# Nanobody substitutions against a cold shock domain protein

The target is a cold shock domain-containing protein from Campylobacterales, possibly a single domain of it: MTGQVIAFDNETNEGWILGKNNKKYSFHIGEWLSECKIVVGQKIYYEIEEDEARNIQVYKAIFSFRVDVCVVE

The starting binder is a nanobody (VHH) of 119 residues: EVQLLESGGGEVQPGGSLRLSCAASGFTLSGYASSWYRQAPGKQREWVSIIISESNIMYAESVKGRFTISRDNAKNTLYLQMSSLRAEDTAVYYCARPEKVRGRAYKVWGQGTLVTVKP

The two are predicted to dock like this:
Amino acid sequence: MTGQVIAFDNETNEGWILGKNNKKYSFHIGEWLSECKIVVGQKIYYEIEEDEARNIQVYKAIFSFRVDVCVVE
Amino acid sequence: EVQLLESGGGEVQPGGSLRLSCAASGFTLSGYASSWYRQAPGKQREWVSIIISESNIMYAESVKGRFTISRDNAKNTLYLQMSSLRAEDTAVYYCARPEKVRGRAYKVWGQGTLVTVKP
Repeated sequence: MTGQVIAFDNETNEGWILGKNNKKYSFHIGEWLSECKIVVGQKIYYEIEEDEARNIQVYKAIFSFRVDVCVVE
Repeated sequence: EVQLLESGGGEVQPGGSLRLSCAASGFTLSGYASSWYRQAPGKQREWVSIIISESNIMYAESVKGRFTISRDNAKNTLYLQMSSLRAEDTAVYYCARPEKVRGRAYKVWGQGTLVTVKP
């Protein structure tokens, strides 16, 4: 599934994503798999388990291919 | 094949210290977030710490100031330095790192290493 990060709270180590299905899912920082800094607006790939986002990795879509690239600077 | 191997667990007194190691083979740790989890008897596995990058490290509130996560990319090894250990830190400790399979990333777990803090 794909979506984007919409919030991250450094005090709770939890964030929220908005899926392409227009639903919101929470995630815990332990589900963050990429070396990229967590930034609101980042495009991510994720899975849903028990209404939470898991196994989150950052990607950039290029001509319908997913590329595992950090969106920085 | 891809493998994570934890070591460094053992029995320790309250206030003591241990350093856990997690050697990776078949993939590199650099370029990915790596984490430590733990599971106490009768409890769910809980997140302990994550190293997203050398400048982006986070800890569970219960271990802040006592545990330090680090990574040696040349040795392809993740570490957890634990100090001021308490009875509630007794658990099997697992390292985790993503493996990519056909464009999807999944967490790979090690076998775990037992830490016992005896009163």

The site includes the target's short I29–E31 helix, the W32–E35 loop after it, and the strand residues Y45 and Q57. The nanobody meets it with all three CDR loops and the framework residues Y37 and W47. Numbering runs sequentially along each chain and follows no antibody scheme.

All structures and outcomes here come from computation, and none from measurement. Each mutant is built on and compared with the reference, meaning the best design so far.

## S53T substitution paired with Y106D: S53->T + Y106->D

S53 in CDR2 grazes target E35, and Y106 in CDR3 lightly touches target L33, E47 and N55. What's the effect of S53->T + Y106->D on binding?

Prediction: Negative. The mutant cannot be placed on the target with confidence, and the starting design remains the reference. An aspartate near target E47 may be repelled, but the effects of the two substitutions cannot be separated.

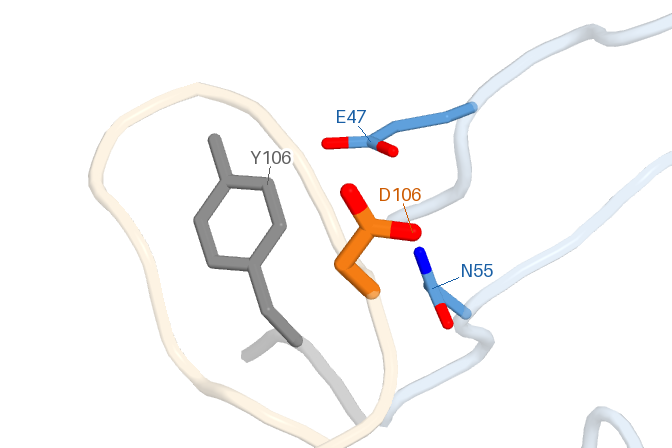
Y106->D is overlaid on the reference pose, with the old side chain gray, the new one orange, and target E47 and N55 blue. Throughout, dashed lines are the polar contacts of just the one model drawn; only those that persist from model to model count as bonds in the text.

## A33->S + E99->R

A33 in CDR1 rests against target L33, and their backbones share a hydrogen bond. E99 in CDR3 has no lasting target contact. What does A33->S + E99->R mean for target engagement?

Prediction: Probably stronger engagement, and both substitutions carry forward. S33 keeps alanine's contacts and adds hydrogen bonds to the backbone of target W32 and L33, while the backbone of binder G103 gains one to target Q57. A small hydroxyl plausibly suits the loop's exposed backbone. R99 finds no steady partner, though a contribution from its reversed charge cannot be excluded.

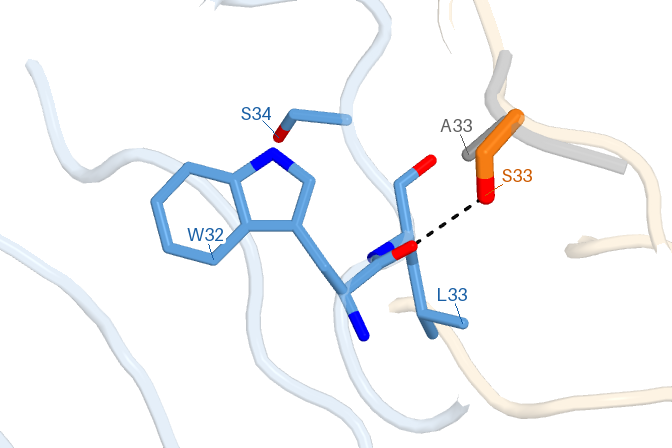
A33->S is shown beside target W32, L33 and S34.

## A105->Y

A105 in CDR3 lies against target Q57 and hydrogen-bonds to it through its own backbone. Does A105->Y hurt or help binding?

Prediction: Hurts. Y105 still touches target Q57, but the backbone hydrogen bonds from binder positions 103 and 105 both disappear. The rigid ring may push this stretch of CDR3 out of alignment.

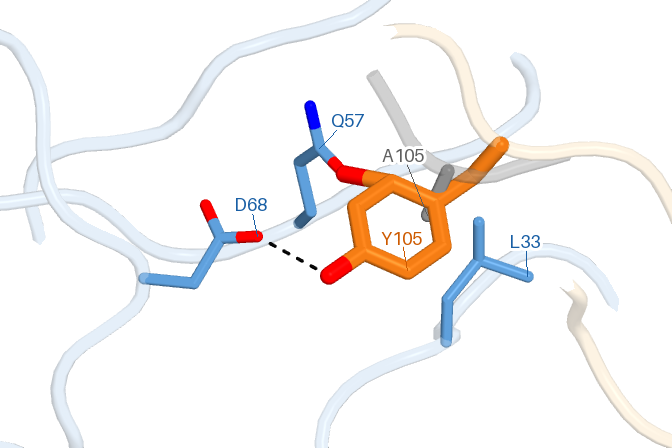
A105->Y appears with target L33, Q57 and D68.

## S53->R + R104->A

S53 only brushes target E35, whereas R104 in CDR3 forms a salt bridge with target E47. How does S53->R + R104->A affect binding?

Prediction: Negative, by a wide margin. No reliable pose emerges. Losing the salt bridge is a plausible cause, but the bulky new arginine in CDR2 could also be responsible.

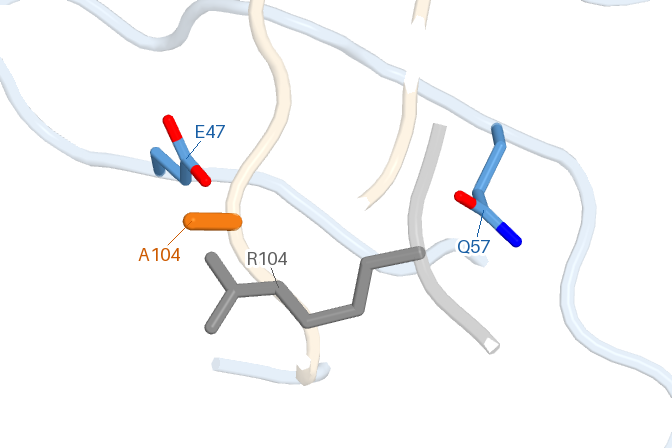
R104->A is laid onto the reference pose near target E47 and Q57.

## Y106->H

In the current reference, Y106 makes only glancing contact with target L33 and N55. What follows for target engagement from Y106->H?

Prediction: Probably much weaker engagement, with no dependable placement of the binder. Tyrosine's sparse contacts do not explain so large a drop. It may support the shape of CDR3 in a way that a smaller, more polar ring cannot.

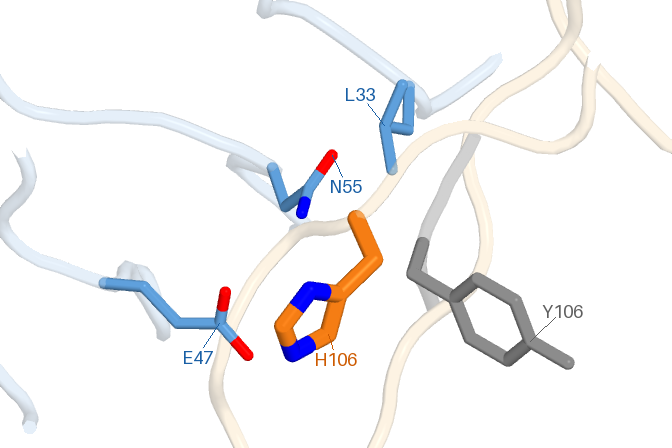
Y106->H is superimposed on the reference pose with target L33, E47 and N55.

## Y106->S

The same tyrosine, at the fringe of target L33 and N55, now gives way to a short side chain that also carries a hydroxyl. Does Y106->S help binding or hurt it?

Prediction: Hurts greatly, and the pose is again uncertain. With both histidine and serine falling short, the likely requirement is tyrosine's large ring, for which a hydroxyl alone is no replacement.

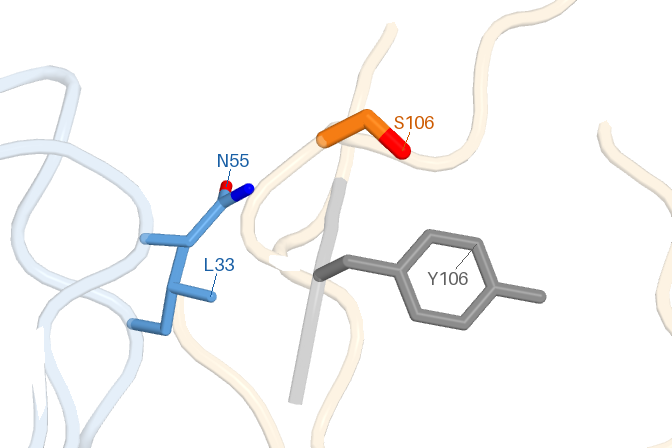
Y106->S is placed on the reference pose beside target L33 and N55.

## M58->V + K107->Y

M58 in CDR2 contacts target F8 and I29. K107 in CDR3 forms a salt bridge with target E31, leans on target L33 and makes a backbone hydrogen bond to target N55. What's the effect of M58->V + K107->Y on binding?

Prediction: Negative. V58 reaches only target I29. Y107 touches target E31 and hydrogen-bonds to it and to the backbone of target G30. Binder G31 gains a hydrogen bond and binder R71 a salt bridge, both with target E35, but G103 and A105 lose their bonds to target Q57. The new contacts apparently fail to repay the losses, though neither substitution can be blamed alone.

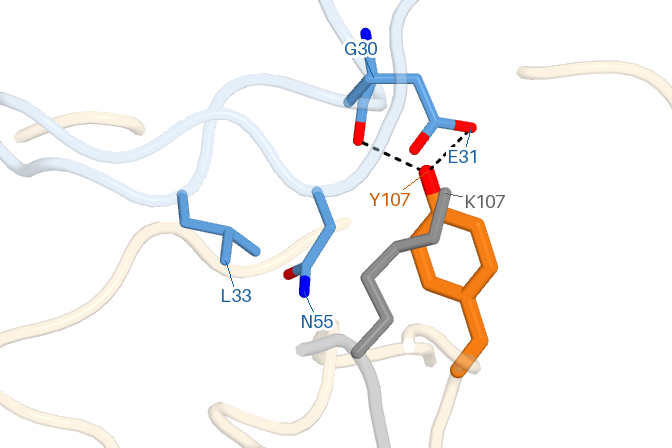
K107->Y is drawn with target G30, E31, L33 and N55.

## A105->L

A105 offers target Q57 a small contact surface and a backbone hydrogen bond. What is the consequence of A105->L for target engagement?

Prediction: Probably stronger engagement, and this mutant becomes the reference. L105 keeps both interactions with target Q57 and also reaches target L33, while binder K107 gains a hydrogen bond to the backbone of target G30. Leucine seems to add hydrophobic contact without the cost in backbone bonding that came with tyrosine.

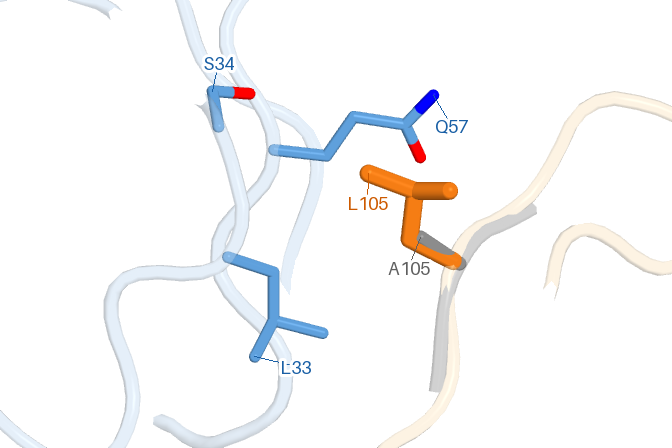
A105->L is shown with target L33, S34 and Q57.

## M58->E

M58 now rests on target I29 alone. Does M58->E hurt or help binding?

Prediction: Helps, and E58 joins the reference. Glutamate still lies against target I29, while binder S33 loses its side-chain hydrogen bond to target L33 and binder W47 loses contact with target N13. These contacts do not explain the improvement.

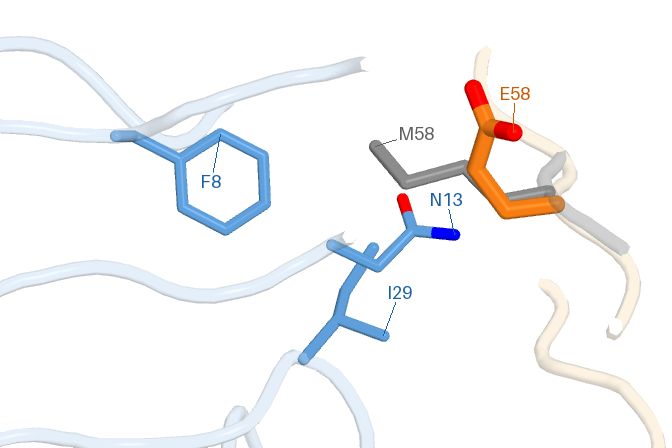
M58->E appears beside target F8, N13 and I29.

## S33->I

Binder S33 hydrogen-bonds to the backbone of target W32, touches target L33 and pairs with it backbone to backbone. What does S33->I do to binding?

Prediction: Negative, and strongly so. I33 touches target W32, L33 and S34, but both hydrogen bonds are gone. Alanine and serine each allow the backbone pairing, so the larger, branched side chain probably holds the chains apart.

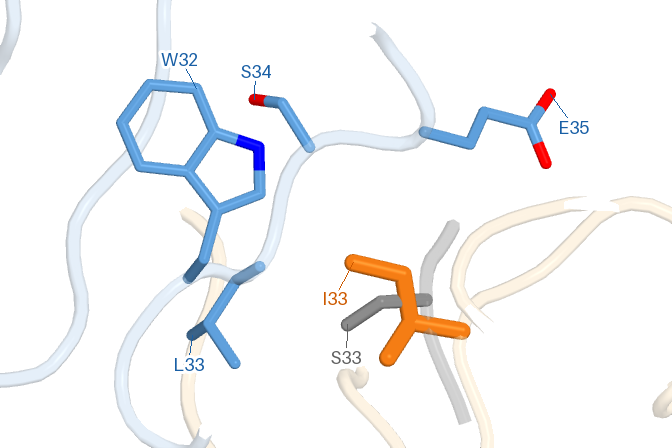
S33->I is drawn against target W32, L33, S34 and E35.

## G31->S

The backbone of G31 in CDR1 hydrogen-bonds to target E35. How does target engagement respond to G31->S?

Prediction: Probably weaker engagement. S31 merely grazes target E35, and the hydrogen bond is lost, although binder I52 picks up target I38. The bond may depend on a close approach or backbone shape that glycine allows.

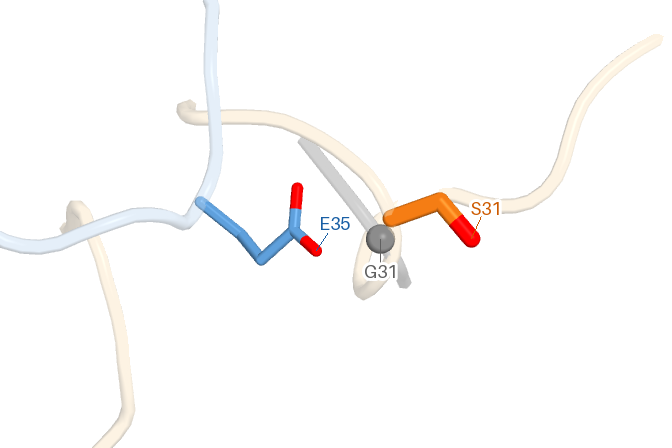
G31->S is shown next to target E35.

## S53->H

S53 sits at the edge of the interface, just within reach of target E35. Does S53->H help or hurt binding?

Prediction: Hurts. H53 has equally little contact with target E35, and binder I52 gains contact with target I38. The contacts offer no clear reason for the decline.

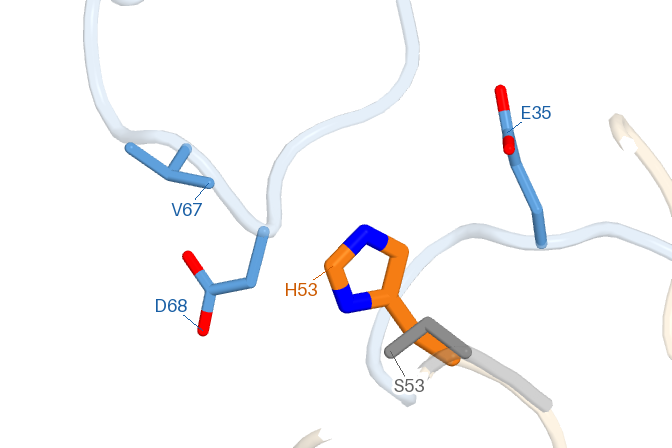
S53->H appears with target E35, V67 and D68.

## I50->W

I50 in CDR2 makes a hydrophobic contact with target I29. What's the effect of I50->W on binding?

Prediction: Negative. W50 touches target I29 and W32 and hydrogen-bonds to their backbones, and binder W47 regains target N13. However, binder I52 loses its contacts with target I29 and W32. The large ring seems to win its place at a neighbour's expense.

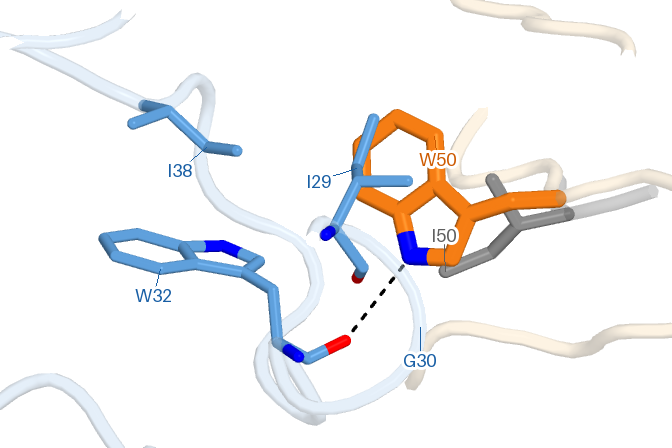
I50->W is drawn among target I29, G30, W32 and I38.

## I50->H

Here the isoleucine lying against target I29 is exchanged for a polar ring. What does I50->H mean for target engagement?

Prediction: Probably far weaker engagement. H50 hydrogen-bonds to the backbone of target I29 and W32 and touches target I29 and G30. Binder S33, I52 and E58 gain contacts with target L33, I38 and N13 respectively, but framework Y37 loses its hydrogen bond to target G30. Both rings tried here add bonds while disturbing a neighbour, which suggests that a compact aliphatic side chain fits better.

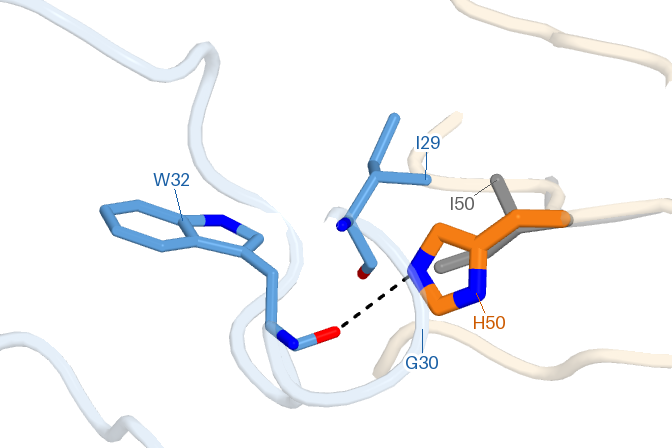
I50->H is shown with target I29, G30 and W32.

## G31->Y

Binder G31, which has no side chain, holds target E35 through a backbone hydrogen bond. Does G31->Y hurt or help binding?

Prediction: Hurts badly. Y31 loses the bond and only skims target E35. Serine loses the same bond with a smaller penalty, consistent with a position that has little room for any side chain.

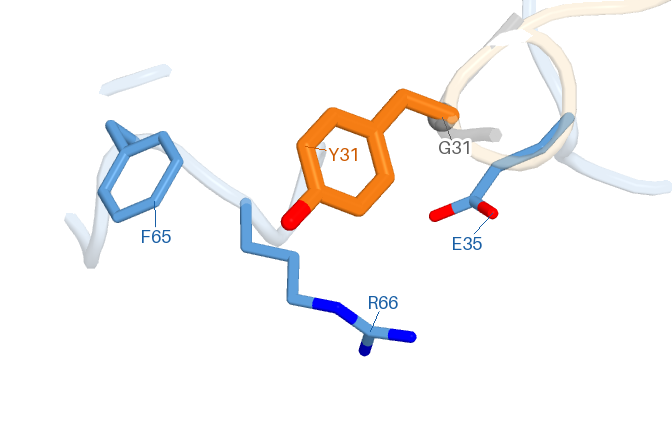
G31->Y appears beside target E35, F65 and R66.

## R104->F

In this reference, R104 lies against target Y45. How does R104->F affect binding?

Prediction: Negative. F104 keeps the contact with target Y45 and adds one with target R66, so lost packing is an unlikely cause. Arginine's positive charge may matter near target E47, its salt-bridge partner in an earlier reference.

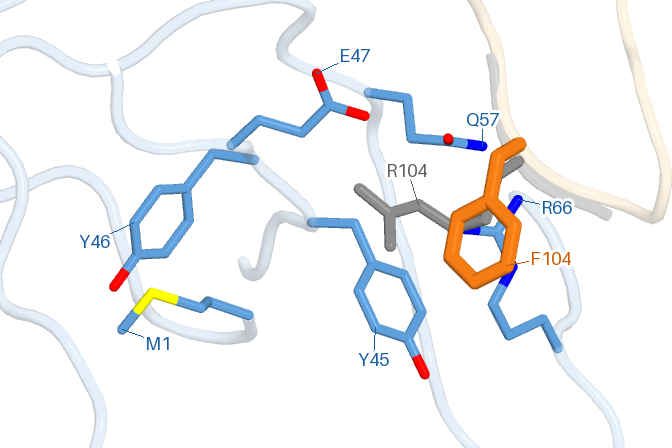
R104->F is drawn with nearby target residues, including Y45, E47 and R66.

## A33->S + M58->E + E99->R + A105->L

The best design of the series carries these four substitutions: EVQLLESGGGEVQPGGSLRLSCAASGFTLSGYSSSWYRQAPGKQREWVSIIISESNIEYAESVKGRFTISRDNAKNTLYLQMSSLRAEDTAVYYCARPRKVRGRLYKVWGQGTLVTVKP

It is predicted to bind far better than the starting design, and its modelled interface is of moderate confidence.

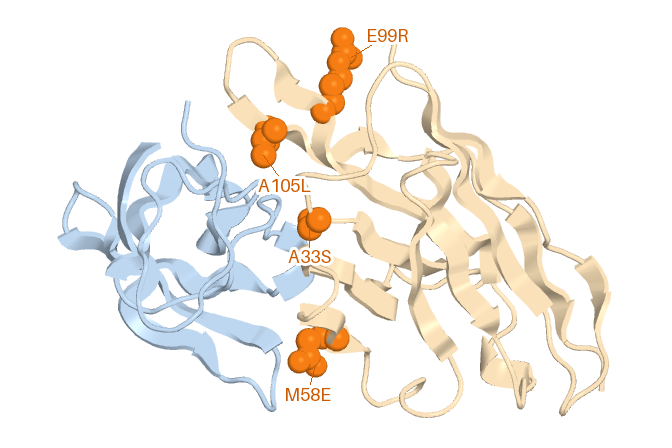
The final complex shows the target in pale blue and the binder in pale orange, with side chains that differ from the start as orange spheres.

## What does this target want from a binder?

Along the target's W32–E35 loop, the predictions favor small CDR1 residues that let the backbone come close: glycine at 31 and serine at 33, the latter tested only together with R99. Around the target's helix, they favor aliphatic I50, with binder W47 and I52 also covering target I29 and binder Y37 bonding to target G30. Glutamate is preferred to methionine at binder position 58, for unclear reasons.

In CDR3, the favored design gathers P98, L105 and K107 around target L33, pairs K107 with target E31, and holds target Q57 through the backbones of G103 and L105. It retains a positive R104 and an aromatic Y106, which in the final model touches and hydrogen-bonds to target E47.

The predictions disfavor side chains at binder position 31, bulk at 33, the rings tried at 50, 53, 104 and 105, and smaller replacements for Y106. Added contacts often fail to pay when they displace existing backbone hydrogen bonds or a neighbour's packing.